# Shaping an antibody against SLURP-2

Our target is secreted Ly-6/uPAR domain-containing protein 2, or SLURP-2, a small, cysteine-rich protein of placental mammals. The site we are looking at spans strands and loops, with positively charged side chains beside hydrophobic ones.

Here is the target: MQFHAGFLLAILLSLQLASAQAMWCHHCKGFGGCSHKSRCRGDSTHCVTVATRDLISFNNLPLVTKRCQRGCPTIESLGLGPNVSIVCCQASLCNQD

And here is our starting antibody Fv: VH: QVQLQESGPGLVKPSETLSLTCTVSGFSISSGNWHWVRQAPGKGLEWLGVIDHKGNTGYNTPFTSRLTISVDTSKNQFSLKLSSVTAADTAVYYCAREENTYLEHWGQGTLVTVSS VL: EIVLTQSPDFQSVTPKEKVTITCRASQSIEDDLHWYQQKPDQSPKLLIKHVDELQSGIPSRFSGSGSGTDFTLTINSLEAEDAATYYCQQGYDPPYTFGQGTKLEIK

Numbering runs sequentially along each chain, rather than following an antibody scheme. Every structure and outcome here comes from prediction, and no affinity has been measured.

At the start, target F31 lies among heavy-chain H35 and V50 and light-chain P94 and Y96. Light-chain D32 forms a salt bridge with target K29, as does light-chain E30 with target R67. Each round mutates the running best, and only improvements carry forward.

## CDR-L3 and its surroundings

Round 1 combines heavy-chain V to I at position 50, N to T at position 56 and E to S at position 98 with light-chain P to W at position 94. Predicted affinity falls sharply.

The variant cannot be placed reliably, so we have only the old contacts to read. Light-chain P94 nestles among target F31, T52, F58 and L63. Tryptophan may be too large there, but any of the mutations could be responsible.

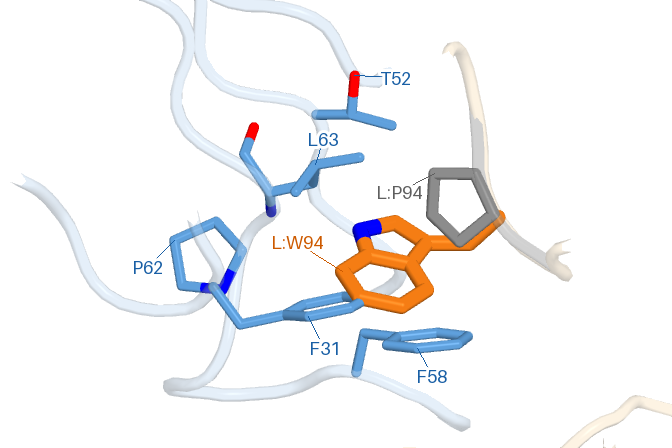
Light-chain P to W at position 94, overlaid on the earlier pose, with the old side chain gray, the new one orange and target residues including F31, F58 and L63 blue. Each close-up shows one of several predicted models, with close polar atoms joined by dashes; the text goes by what most predictions agree on, which may be fewer bonds.

Round 2 brings heavy-chain Y to F at position 59 and E to L at position 98, plus light-chain Y to F at position 92 and Y to A at position 96. The modelled interaction gets weaker.

In the light chain, F92 lacks the tyrosine's hydrogen bonds to target K29 and L78, and A96 no longer reaches target F31. These losses plausibly outweigh the heavy chain's new contacts with target S57 and F31.

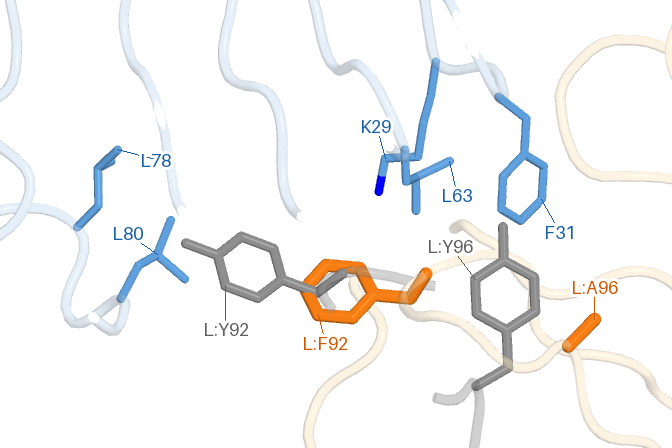
Light-chain Y to F at position 92 and Y to A at position 96, with target K29, F31 and L78.

In round 3 we have heavy-chain N to T at position 100, with light-chain D to G at position 93 and P to H at position 95. Predicted affinity rises, and this becomes the running best.

The antibody shifts on the target. Light-chain G93 hydrogen-bonds through its backbone to target K29, and light-chain H95 bonds to target S57, where proline had no lasting contact. Heavy-chain T100, in CDR-H3, only grazes the surface. A more flexible CDR-L3 may permit the new fit, though no mutation is isolated.

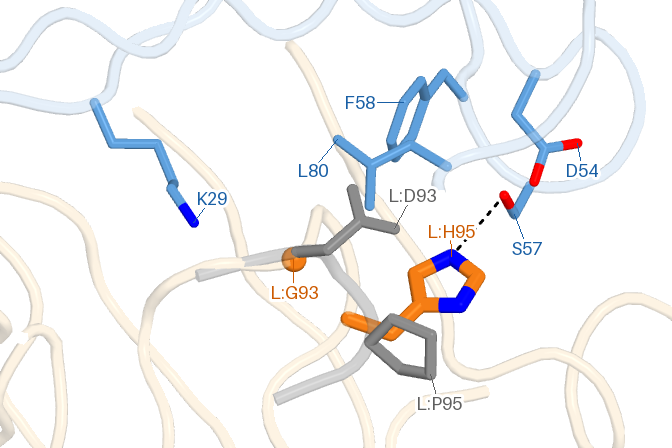
Light-chain D to G at position 93 and P to H at position 95 near target K29 and S57, with the old binder overlaid on the new pose.

Round 4 takes heavy-chain E to D at position 99 and T to S at position 100, with light-chain E to D at position 30 and Y to W at position 96. It underperforms in silico.

Light-chain D30, in CDR-L1, trades a hydrogen bond to target Q69 for a salt bridge with R67. Meanwhile, target K29 loses close contact with light-chain position 96 and its bond to heavy-chain N33, which may be the greater cost.

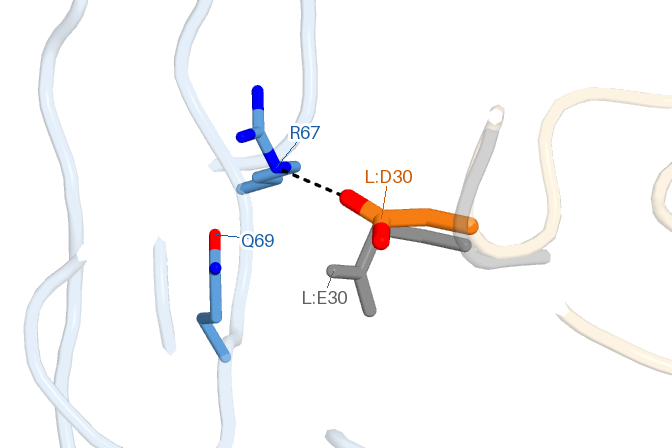
Light-chain E to D at position 30, with target R67 and Q69.

Round 5 joins heavy-chain G to N at position 58 to light-chain D to Y at position 52 and Y to F at position 96. Predicted affinity hardly moves.

Heavy-chain N58, in CDR-H2, rests against target F31. Light-chain Y52, in CDR-L2, replaces a salt bridge to target R41 with hydrogen bonding and packing, while light-chain F96 only brushes target K29. Gains and losses may cancel.

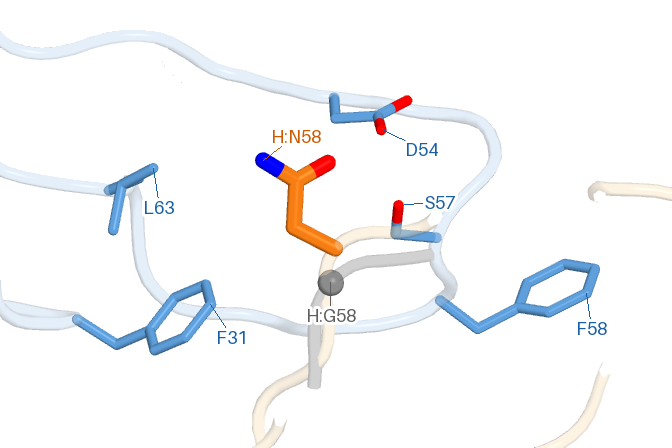
Heavy-chain G to N at position 58, with target F31, S57 and F58.

Round 6 is a single mutation, light-chain Y to D at position 96. The modelled interaction gets stronger, and we keep it.

A ring leaning against target K29 gives way to a carboxylate that forms a salt bridge with it. Some packing disappears elsewhere, but here we can credit one mutation, and pairing with the lysine's charge is the likely explanation.

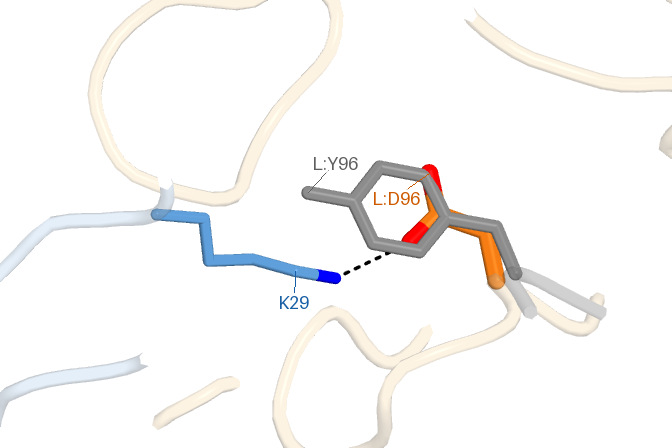
Light-chain Y to D at position 96, with target K29.

## CDR-L1, CDR-H2 and neighboring loops

Round 7 tries heavy-chain K to S at position 54, with light-chain E to D at position 30 and G to D at position 93. Predicted affinity is much lower.

Heavy-chain position 54 stays clear of the target, and light-chain D30 pairs with target R67 and R70. But light-chain positions 91 and 93 lose their backbone bonds to target K29, suggesting that replacing glycine disturbs CDR-L3.

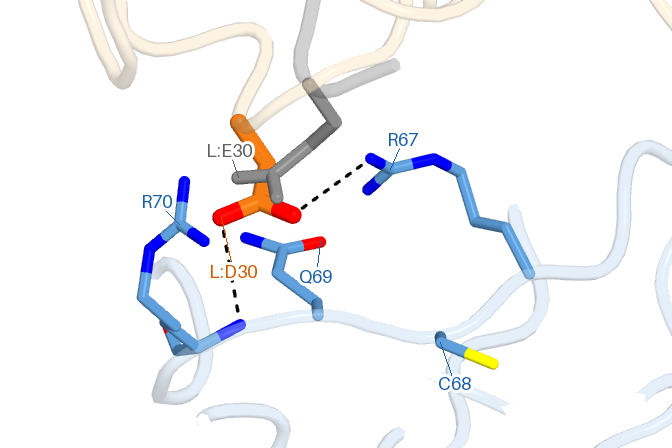
Light-chain E to D at position 30, beside target R67, Q69 and R70.

Round 8 makes heavy-chain N to Y at position 56 and T to A at position 57, plus light-chain G to R at position 91 and Y to H at position 92. It outperforms the running best in silico and replaces it.

Light-chain R91 keeps the backbone bond to target K29 and adds packing, while light-chain H92 bonds to the backbone of target L78. Heavy-chain Y56 still touches target F31 and L61, and heavy-chain A57 remains peripheral. Heavy-chain T100 also gains a backbone bond to target K29, so the benefit may be shared.

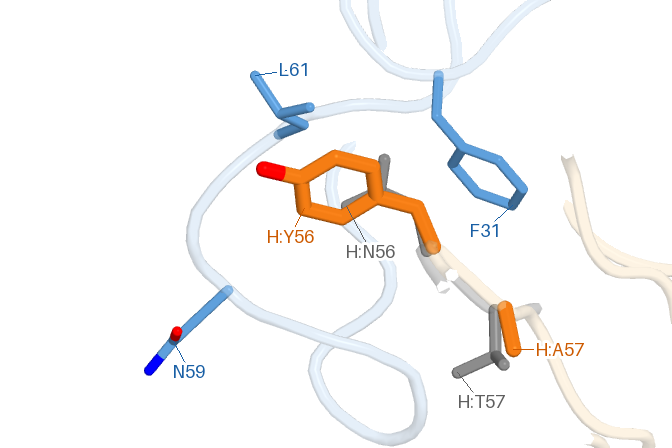
Heavy-chain N to Y at position 56 and T to A at position 57, with target F31, N59 and L61.

For round 9, take heavy-chain G to T at position 58, with light-chain H to Y at position 50 and E to Y at position 53. Predicted affinity falls.

Heavy-chain T58 meets target F31, light-chain Y50 retains a hydrogen bond to target H27, and light-chain Y53 gains one to target R41. Although light-chain position 50 loses its backbone bond to that arginine, the contacts do not clearly explain the result.

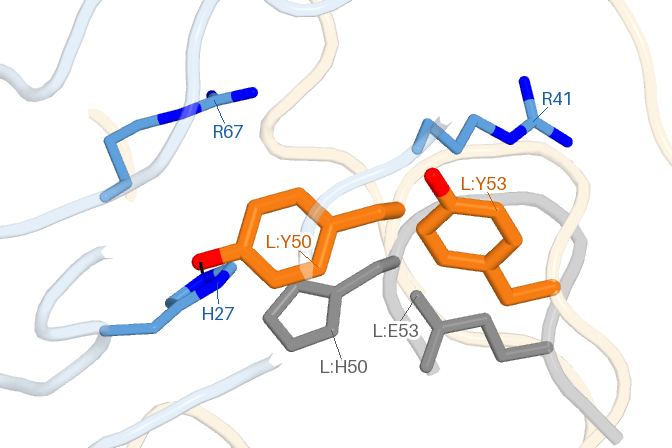
Light-chain H to Y at position 50 and E to Y at position 53, with target H27, R41 and R67.

Round 10 stays within the light chain: E to L at position 30, D to W at position 31, E to Q at position 53 and G to M at position 93. The modelled interaction gets far weaker.

Light-chain L30 and W31 add packing around target L78, yet light-chain Q27 loses its bond to that residue. Removing three acids near a basic surface may hurt, as may replacing the glycine again.

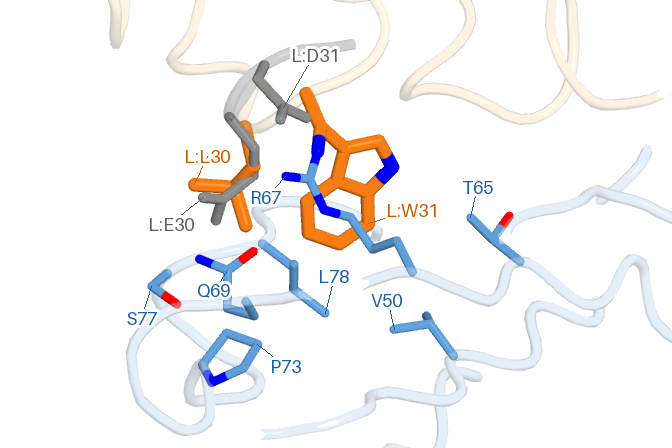
Light-chain E to L at position 30 and D to W at position 31, with target R67, P73 and L78.

## Around the target's K29

Round 11 changes only heavy-chain E to Q at position 98, in CDR-H3. Predicted affinity is essentially unchanged, so glutamate stays.

The amide hydrogen-bonds to the backbone of target K29, a residue the acid only skimmed. However, that lysine loses its salt bridge with light-chain D32 and sits near the positive charge of light-chain R91, perhaps offsetting the gain.

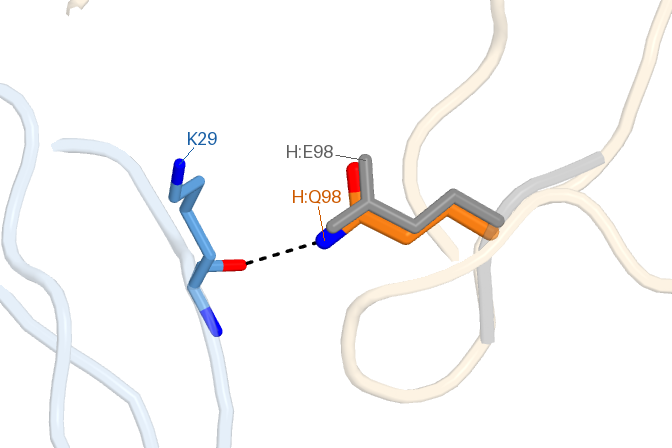
Heavy-chain E to Q at position 98, with target K29.

Round 12 is all heavy-chain: D to F at position 52, Y to L at position 56, A to F at position 57 and T to L at position 101. Predicted affinity is lower.

Heavy-chain F52 and L101 add packing around target K29, but heavy-chain T100 loses its backbone bond there, and heavy-chain L56 lacks the old contact with target L61. Extra hydrophobic bulk may be displacing better-placed interactions.

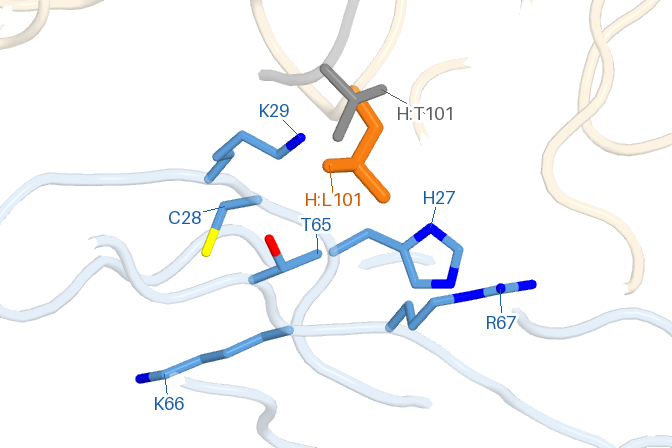
Heavy-chain T to L at position 101, with target H27, C28 and K29.

Round 13 tests light-chain D to Q at position 32, in CDR-L1. The modelled interaction holds about level.

The salt bridge to target K29 disappears, leaving a glancing contact with target R67. That bridge appears dispensable in this background.

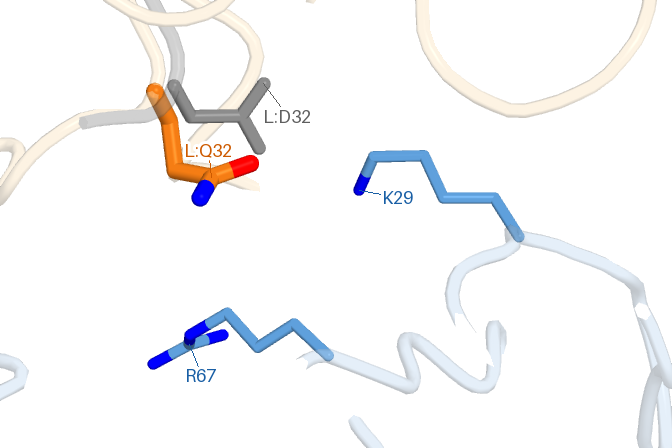
Light-chain D to Q at position 32, with target K29 and R67.

## The CDR-L2 and CDR-H2 flanks

Round 14 combines light-chain Q to D at position 27, H to N at position 50 and D to E at position 52. This variant underperforms in silico.

Light-chain E52 preserves the salt bridge to target R41. But the shorter light-chain D27 loses the bonds to the target backbone at L78 and G79, and light-chain N50 scarcely reaches target H27. Lost reach is a plausible cause.

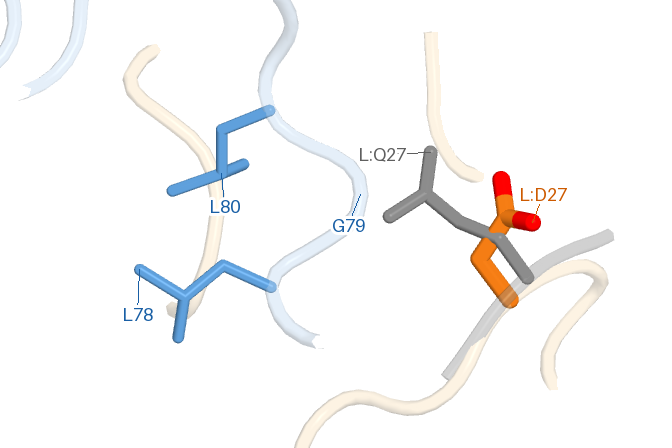
Light-chain Q to D at position 27, with target L78, G79 and L80.

Round 15 pairs heavy-chain Y to N at position 56 with heavy-chain E to Q at position 98. Predicted affinity is higher, and both carry forward.

Heavy-chain N56 stays against target F31 and L61 and adds a hydrogen bond to target N60. Heavy-chain G55 now bonds to target N59, and heavy-chain Q98 to the backbone of target K29. Remember that the glutamine alone was neutral: the gain seems to need the restored asparagine, by itself or in partnership.

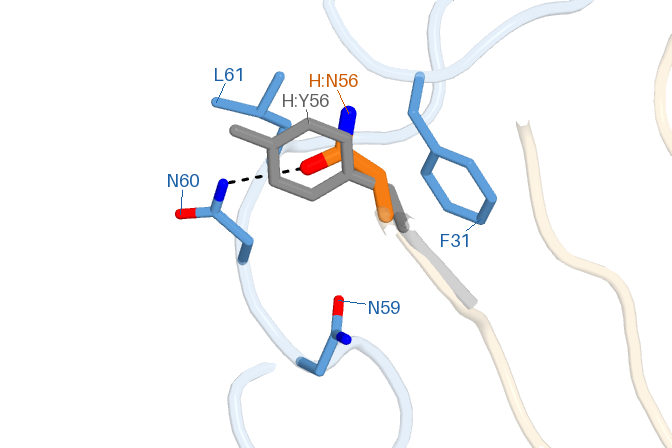
Heavy-chain Y to N at position 56, with target F31, N59, N60 and L61.

Round 16 introduces heavy-chain Y to L at position 59 and light-chain H to K at position 50. In silico, it roughly ties the running best.

Heavy-chain position 59 bonds to target S57 backbone to backbone, which leucine can do too. Light-chain K50 loses histidine's hydrogen bonds, but heavy-chain T101 and Y102 pick up bonds to target H27, possibly compensating.

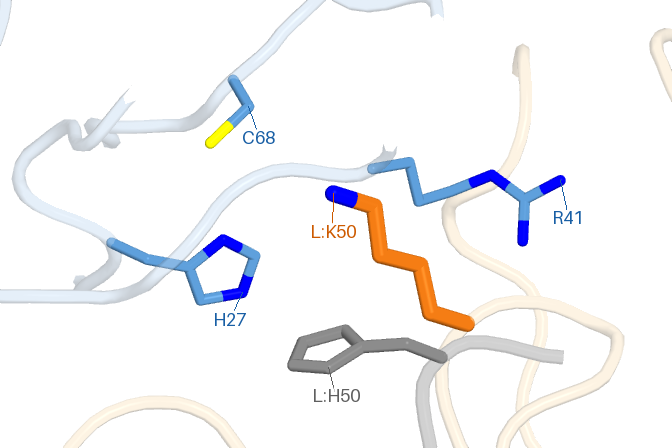
Light-chain H to K at position 50, with target H27 and R41.

Round 17 brings heavy-chain V to I at position 50 and A to K at position 57, with light-chain D to Y at position 32 and D to Y at position 52. Predicted affinity falls steeply.

Heavy-chain I50 still contacts target F31, but CDR-H2 loses bonds to target N59 and N60. The tyrosines give up salt bridges to target K29 and R41. Each bridge has vanished before with little net effect, so we might suspect their joint loss or the disturbed CDR-H2.

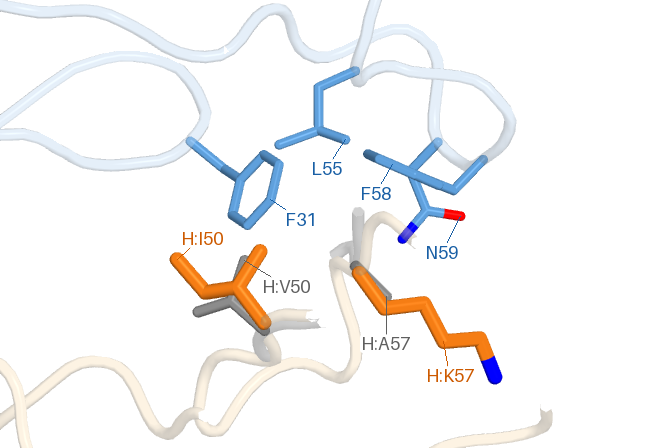
Heavy-chain A to K at position 57 and V to I at position 50, with target F31, F58 and N59.

## The whole interface

The overall best comes from round 15, building on rounds 3, 6 and 8. Its interface is confidently modelled, and its predicted affinity is far higher than at the start. Its net changes are heavy-chain A57, Q98 and T100, and light-chain R91, H92, G93, H95 and D96.

Here is its sequence: VH: QVQLQESGPGLVKPSETLSLTCTVSGFSISSGNWHWVRQAPGKGLEWLGVIDHKGNAGYNTPFTSRLTISVDTSKNQFSLKLSSVTAADTAVYYCARQETTYLEHWGQGTLVTVSS VL: EIVLTQSPDFQSVTPKEKVTITCRASQSIEDDLHWYQQKPDQSPKLLIKHVDELQSGIPSRFSGSGSGTDFTLTINSLEAEDAATYYCQQRHGPHDTFGQGTKLEIK

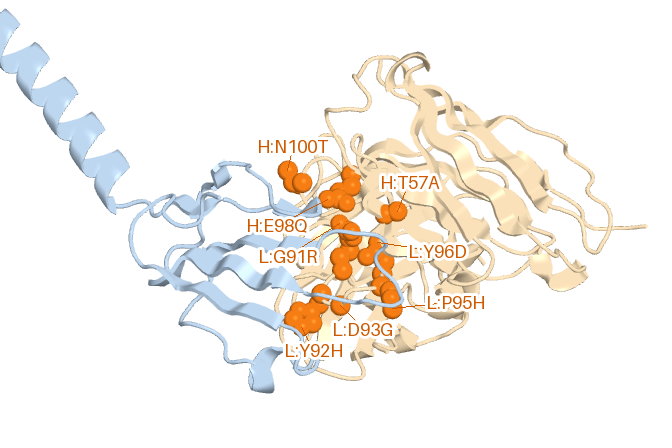
The final complex, with the target pale blue, the binder pale orange and side chains that differ from the start as orange spheres.

So what does this target want? The predictions favor polar partners around target K29: heavy-chain N33, Q98 and T100 bond to its backbone, with light-chain R91 alongside. They also favor glycine at light-chain position 93 and aspartate at 96, although neither is a firm contact in the final model.

Target F31 takes modest side chains, heavy-chain V50 and N56, while the CDR-H2 backbone bonds to target S57 and N59. On the light chain, the predictions favor hydrogen-bonding side chains: Q27 and H92 for the backbone around target L78, H50 for target H27, and H95 for target S57. Acids at light-chain positions 30 and 52 meet target R67 and R41.

The disfavored combinations put bulk at light-chain positions 93 or 94, enlarge heavy-chain V50 or A57, or strip several acids at once. Those warnings come from grouped mutations, but together they suggest preserving backbone hydrogen bonds before adding hydrophobic surface.